Q: The target is a CDI immunity protein domain-containing protein from the Chryseobacterium group, possibly a single domain of it: MDLVNFIDYLINLGKIAVMLSELNVNNESEALIVCFKDSIDLNSEISIFGIEETEGDLIFEKEGNKFVELFPLDMVQEMVEEYVNTYKGISSYEIGQRLIDYRINDA

The starting binder is a nanobody, numbered sequentially along its chain: QVQLVESGGGLVQAGGTLKLSCAASGSTSNINSMAWYRQAPGKQRELVASIYIRGFTYYADSVKGRFTISKDNAENTLYLRMNSLKPEDTAVYYCKANSTPEDEEYKYWGQGTQVTVSS

Here is the predicted structure of the unmutated complex.
Amino acid sequence: MDLVNFIDYLINLGKIAVMLSELNVNNESEALIVCFKDSIDLNSEISIFGIEETEGDLIFEKEGNKFVELFPLDMVQEMVEEYVNTYKGISSYEIGQRLIDYRINDA
Amino acid sequence: QVQLVESGGGLVQAGGTLKLSCAASGSTSNINSMAWYRQAPGKQRELVASIYIRGFTYYADSVKGRFTISKDNAENTLYLRMNSLKPEDTAVYYCKANSTPEDEEYKYWGQGTQVTVSS
Repeated sequence: MDLVNFIDYLINLGKIAVMLSELNVNNESEALIVCFKDSIDLNSEISIFGIEETEGDLIFEKEGNKFVELFPLDMVQEMVEEYVNTYKGISSYEIGQRLIDYRINDA
Repeated sequence: QVQLVESGGGLVQAGGTLKLSCAASGSTSNINSMAWYRQAPGKQRELVASIYIRGFTYYADSVKGRFTISKDNAENTLYLRMNSLKPEDTAVYYCKANSTPEDEEYKYWGQGTQVTVSS
């Protein structure tokens, strides 16, 4: 699943439970972190890790794979809602571009 | 280049309160998140609390309800207020800052400050 598909699940609240199941998310984690496999890219596979798994690192390895943090899930959800409410007719694709731009440029 | 300096550690009795500070200087506009870690003797360093841009905060189970992380953006200072301290909280506490991926030195650590909680 890439970031654009993930945003579709966030916007459609009826799909959130399915999405969490498909990603094997640890629901007992103190915080969930949205990560890209390998690099920050719209086409990169995303994974969701508990903060206890990432240990707060922006870049970490797990089972021989490299992951790069985007943002905490709660923050992504807030930002997606903000974009939908601010920009009439904004697509999940455009939201994904804005999230990546914010991650790269606004730090 | 970001420099982090911790302060506020010390000796305190169980049940007591301490407030740790971490002053950040240098190229601080590139900081994406900051966190407190701790390392007790003979143990691995563990995440205690973190704070992200936009004010999202996260805590380890062992400190929830007792510790509060906050950041003063005007002073570029990270805080950890520790209430109801236990002997198990005894450790060196480290401040960490994560910068953007474009910065080759994308993570920075402070020198640490000792917290000792006596029973």

A: All structures and binding effects discussed here are inferred by computation, not observed in experiments.

Q: The first variant is S29F/Y52L. The binder's S29, in CDR1, has no stable partner, while Y52, in CDR2, hydrogen-bonds to the target's E69 and rests against it and P72. How does it fare?

A: It ranks far worse than the starting design, and the model cannot place it reliably. Leucine cannot donate the hydrogen bond to E69, a plausible cause, though this variant does not separate the two changes.

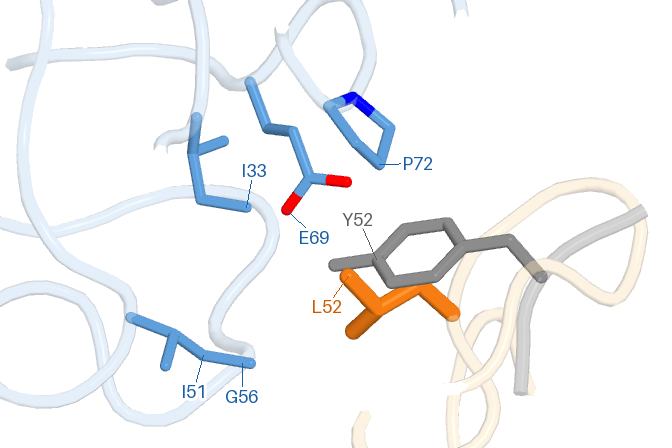
Y52L near the target's I51, E69 and P72, with the old side chain gray, the new one orange and target residues blue. These views use one predicted model apiece and draw its polar contacts as dashes; the text goes by what most predictions agree on, which may be fewer bonds.

Q: What about N30E/N32D, both in CDR1? N30 makes no lasting contact, and N32 only grazes the target's L58, F71 and R103.

A: It is less likely to bind, by the model, and its pose is uncertain. Extra negative charge may suit this acidic target poorly, particularly beside the nonpolar L58 and F71.

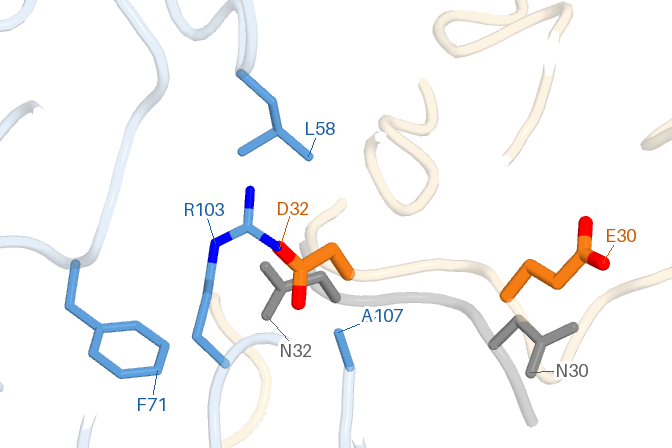
N32D and N30E with the target's L58, F71, R103 and A107.

Q: Next is I53S/E102D. The binder's I53, in CDR2, lies against the target's M75 and Y102, and its own E102, in CDR3, has no regular contact.

A: It ranks about level, so the parent stays. S53 hydrogen-bonds to the target's Y102, perhaps offsetting the lost nonpolar contact, and D102 remains free. Elsewhere, the binder's N32 settles against the target's L58, while N98 loses a hydrogen bond to the backbone of the target's G56.

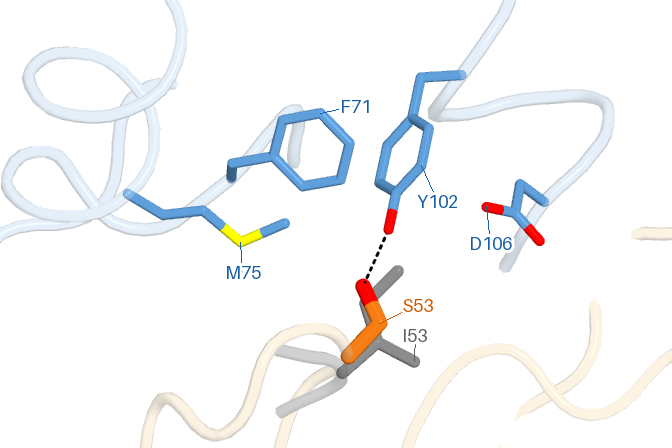
I53S beside the target's F71, M75 and Y102.

Q: And R54L? This CDR2 arginine lies along the target's M75, M79 and Y102 and forms salt bridges with E78 and E82.

A: The change is predicted to impair binding severely, leaving no trustworthy pose. Arginine offers a long hydrocarbon stem to the methionines and a positive tip to the glutamates. Leucine is shorter and uncharged, so the loss of salt bridges is the likely problem.

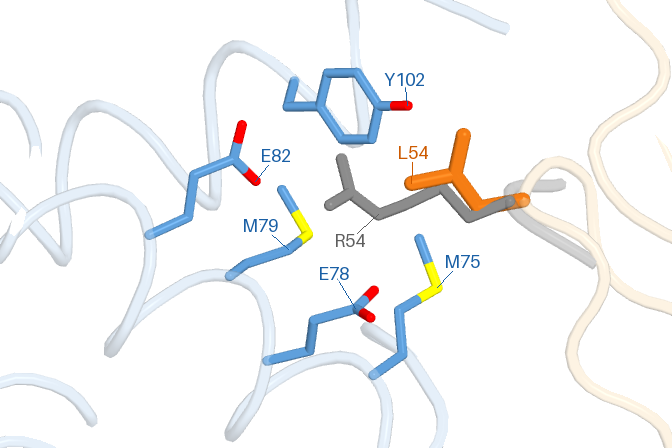
R54L, laid onto the earlier design's pose, with the target's M75, E78, M79 and E82.

Q: What does N32L do, replacing the asparagine that skims the target's L58, F71 and R103?

A: It is superior by the score and becomes the parent. L32 nestles against all of those and the target's A107. The patch is largely nonpolar, so leucine probably buries it better than a polar amide does.

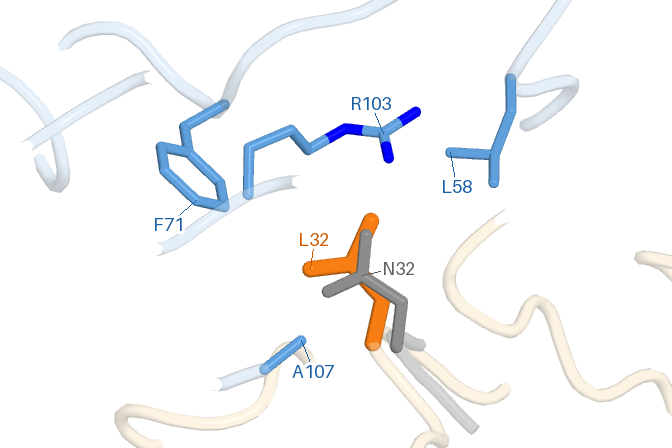
N32L among the target's L58, F71, R103 and A107.

Q: Now S29W/N30G/L32F/R54M. The binder's S29 and N30 brush the target's A107, L32 occupies the patch just described, and R54 still contacts the methionines and glutamates.

A: This ranks far worse, with no dependable placement. Methionine removes the charge at 54, as leucine did, which may be explanation enough. The CDR1 changes cannot be judged separately.

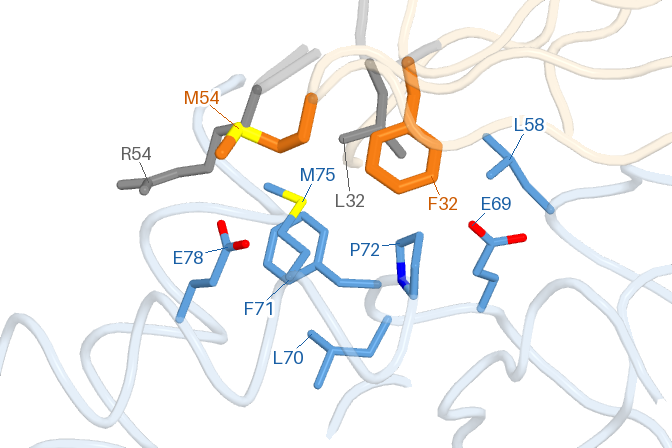
L32F and R54M with target residues including L58, F71, M75 and E78.

Q: How about Y52F, at the tyrosine that meets the target's E69 and P72?

A: It is far less likely to bind, by the model, which finds no convincing pose. Only a hydroxyl has been removed, suggesting that the ring is insufficient without a hydrogen bond to E69.

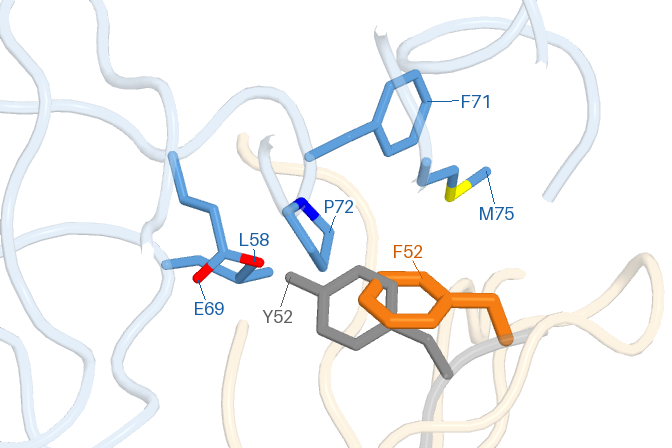
Y52F next to the target's E69, F71 and P72.

Q: And L32Y, where leucine sits against the target's L58, F71, R103 and A107?

A: It is inferior by the score. Y32 keeps L58, F71 and A107 and adds a hydrogen bond to E69, but loses R103. The binder's Y58 also picks up the target's D74. The bulkier ring may fit less well, although the contacts do not clearly explain the drop.

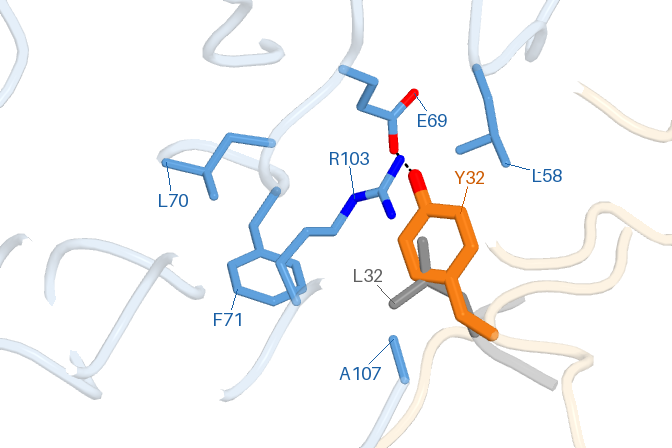
L32Y with the target's L58, E69, F71, R103 and A107.

Q: What happens with Y52L alone, again replacing the tyrosine bonded to the target's E69 and resting on P72?

A: It ranks far worse, and no reliable complex emerges. Like phenylalanine, leucine has nothing to donate to E69. This change could therefore account for the first variant's result without any contribution from S29F.

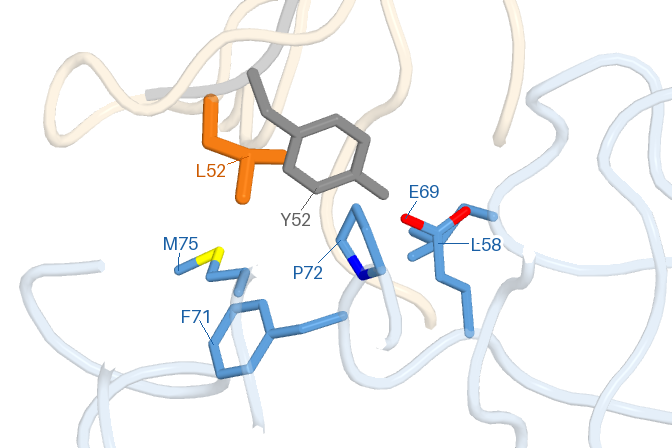
Y52L beside the target's E69, P72 and M75.

Q: Then R54I, at the arginine spanning the target's M75, M79, E78 and E82?

A: Predicted binding is badly impaired, and the pose is unresolved. Every variant with a neutral, hydrophobic residue here has fared similarly, so covering the methionines apparently cannot replace pairing with the acids.

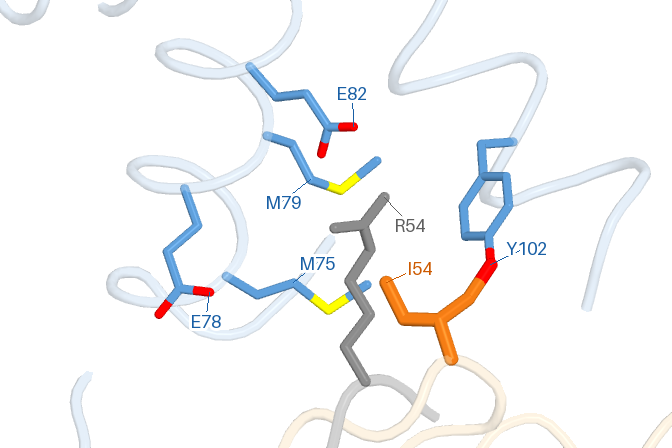
R54I with the target's M75, E78, M79 and E82.

Q: Next, N98S in CDR3. The asparagine hydrogen-bonds to the backbone of the target's G56 and leans on L58.

A: The variant is less likely to bind, by the model. S98 retains the L58 contact but not the hydrogen bond, probably because serine is too short to reach.

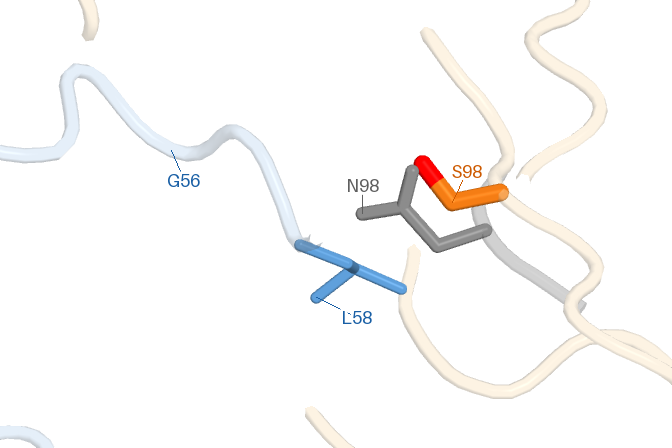
N98S near the target's G56 and L58.

Q: What of T100I/P101Q, also in CDR3? T100 lightly touches the target's R103, I104 and A107, and P101 just reaches R103.

A: It ranks worse. I100 sits more firmly against the target's R103 and I104, while Q101 finds no consistent partner. That added contact does not explain the outcome; losing proline's rigidity might, but neither change is tested alone.

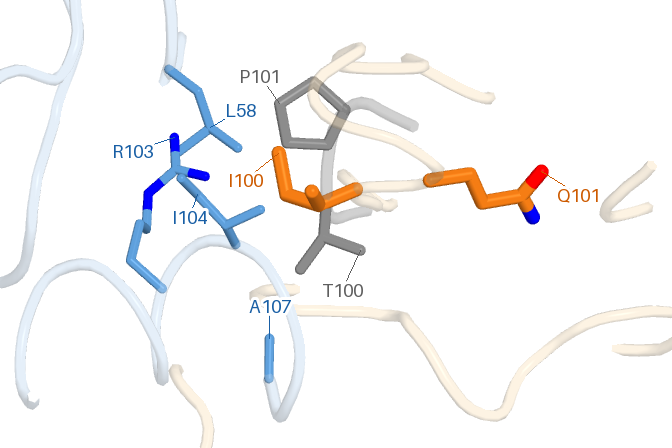
T100I and P101Q with the target's R103, I104 and A107.

Q: Consider N30R/L32V/N98D/T100L. The binder's N30 and T100 make glancing contacts around the target's A107, L32 covers the patch at L58 and F71, and N98 bonds to the G56 backbone.

A: It is far inferior by the score and cannot be positioned with confidence. Valine may underfill the patch, and aspartate lacks asparagine's hydrogen-bond donor, but the blame cannot be divided.

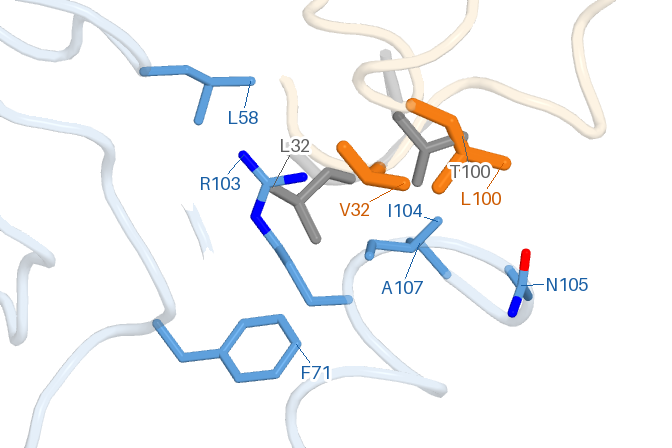
L32V and T100L, laid onto the earlier design's pose, with the target's L58, F71, R103 and I104.

Q: And F56W/E102Q? The binder's F56, in CDR2, lies against the target's D74, M75 and E78, and its E102 grazes the target's I104 and N105.

A: This is predicted to improve binding and becomes the parent. W56 rests instead on the target's A31 and P72, while Q102 still brushes I104. The binder's Y52 gains contact with M75, though R54 loses its bridge to E78 and Y58 leaves P72. The larger ring may prefer its less polar surroundings, or shedding a negative charge may help.

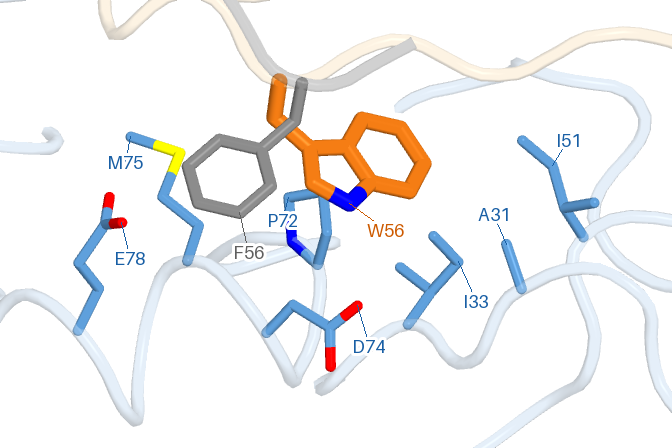
F56W with the target's A31, P72, D74, M75 and E78.

Q: Now Y58F/N98D. The binder's Y58, in CDR2, hydrogen-bonds to the target's E30 and contacts A31 and I51, while N98 bonds to the G56 backbone and touches the target's L58.

A: It ranks worse than the parent. F58 stays against E30 and I51, and D98 against the target's L58, but both hydrogen bonds disappear, as does the contact between the binder's Y52 and M75. Either missing donor could be responsible.

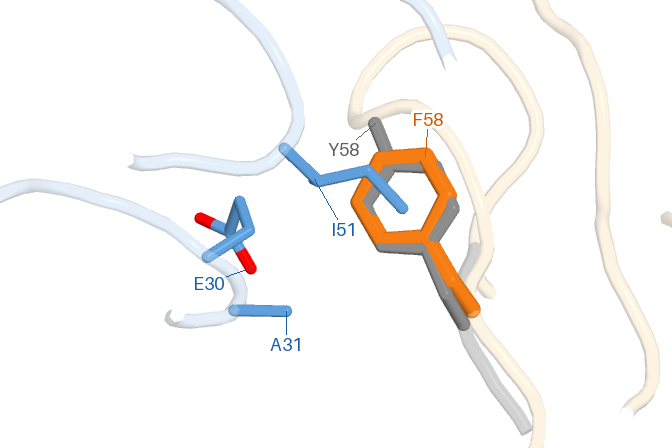
Y58F beside the target's E30, A31 and I51.

Q: How does Y52W/P101I/D103A/K107S do? The binder's Y52 bonds to the target's E69 and touches P72 and M75. In CDR3, P101 and D103 lack steady partners, and K107 skims the target's D57.

A: It is more likely to bind, by the model, and is carried forward. W52 keeps a hydrogen bond to E69 and lies against the target's I33, I51 and P72. The binder's A103 brushes the target's I104, while I101 and S107 stay free. The binder's E105 takes over the target's I59 from Y106 and forms a salt bridge with the target's R103.

Tryptophan's ring NH supplies the donor that leucine and phenylalanine lack, which plausibly explains why it is tolerated. The gain, however, belongs to the changes together.

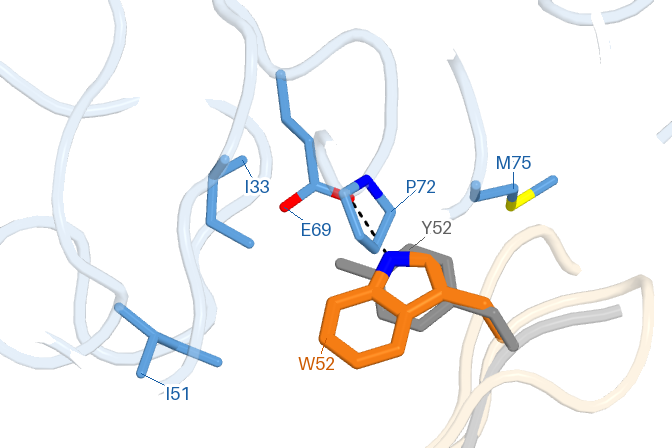
Y52W among the target's I33, I51, E69 and P72.

Q: Next is N30D/I53Y/Y58D/T100M. The binder's N30 grazes the target's A107, and I53 nestles among F71, M75, Y102 and A107. The binder's Y58 covers A31 and I51, and T100 meets I104.

A: It is predicted to impair binding greatly, with no credible pose. Tyrosine may crowd the space at 53, and aspartate at 58 would put a negative charge on nonpolar surface near the target's E30. Neither is isolated.

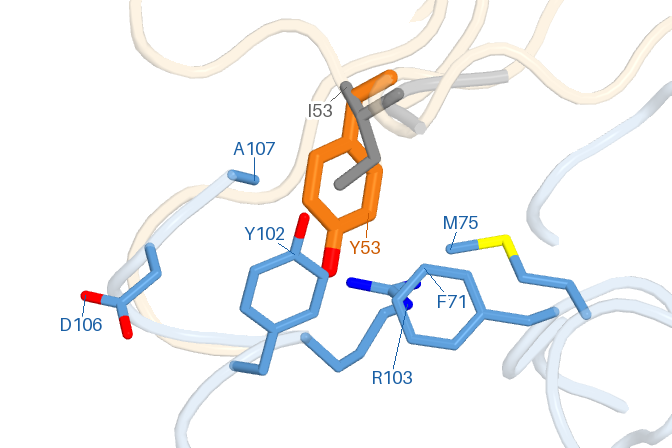
I53Y, laid onto the earlier design's pose, with the target's F71, M75, Y102 and A107.

Q: And N30T/W56Y/Y58D/Y106W? The binder's N30 and Y106 only brush the target's A107 and L58, respectively. W56 rests on the target's A31, P72 and D74, and Y58 on A31 and I51.

A: This ranks far worse, again without a settled placement. Y58D is shared with the previous variant, making it a suspect, though other changes accompany it both times.

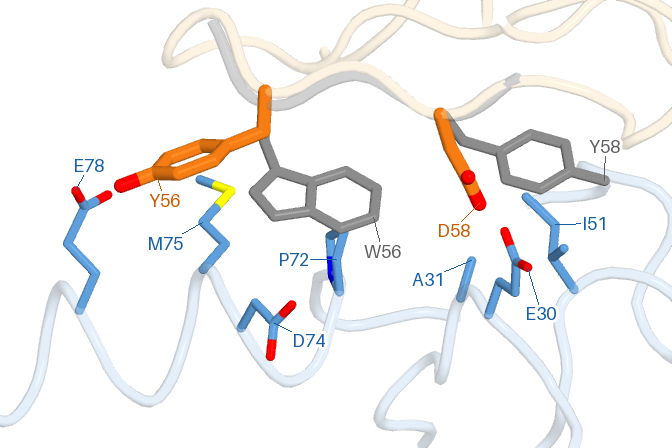
W56Y and Y58D, laid onto the earlier design's pose, with the target's E30, A31, I51 and P72.

Q: Which design is best overall?

A: The one carrying N32L/Y52W/F56W/P101I/E102Q/D103A/K107S. It ranks far better than the start, and its predicted interface is confident.

Its sequence is: QVQLVESGGGLVQAGGTLKLSCAASGSTSNILSMAWYRQAPGKQRELVASIWIRGWTYYADSVKGRFTISKDNAENTLYLRMNSLKPEDTAVYYCKANSTIQAEEYSYWGQGTQVTVSS

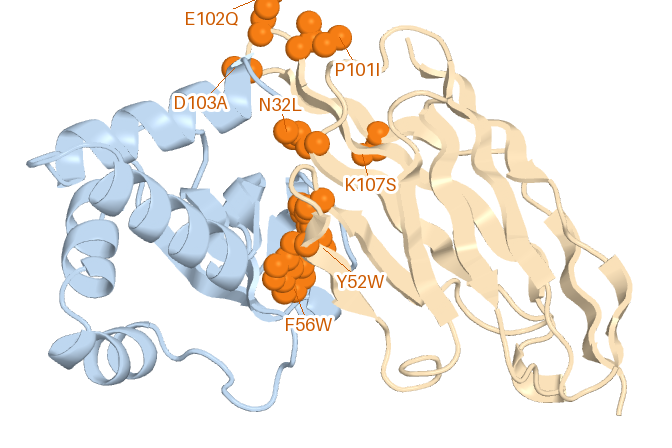
The final complex, with the target pale blue, the binder pale orange and side chains that differ from the start as orange spheres.

Q: What does this target want from a binder?

A: The predictions favor an aromatic residue at binder position 52 that donates a hydrogen bond to the target's E69, and arginine at 54, lying across M75 and M79 to reach E82. At 32 they favor leucine over asparagine or tyrosine, and at 98 an asparagine that reaches the target's G56 backbone.

Tryptophan at 56 and tyrosine at 58 cover the surface around the target's A31, with less direct evidence, and 53 appears to accept isoleucine or serine. In the final model, the binder's K64, K96 and E105 add salt bridges to the target's E30, D57 and R103, respectively, and framework residues Y37 and L47 meet the E55 backbone and I51, though none of these binder positions is varied.

The predictions argue against removing the donor at 52 or 98, or making 54 hydrophobic. More tentatively, they disfavor aspartate at 32 or 58, where it would face largely nonpolar patches on an acidic target.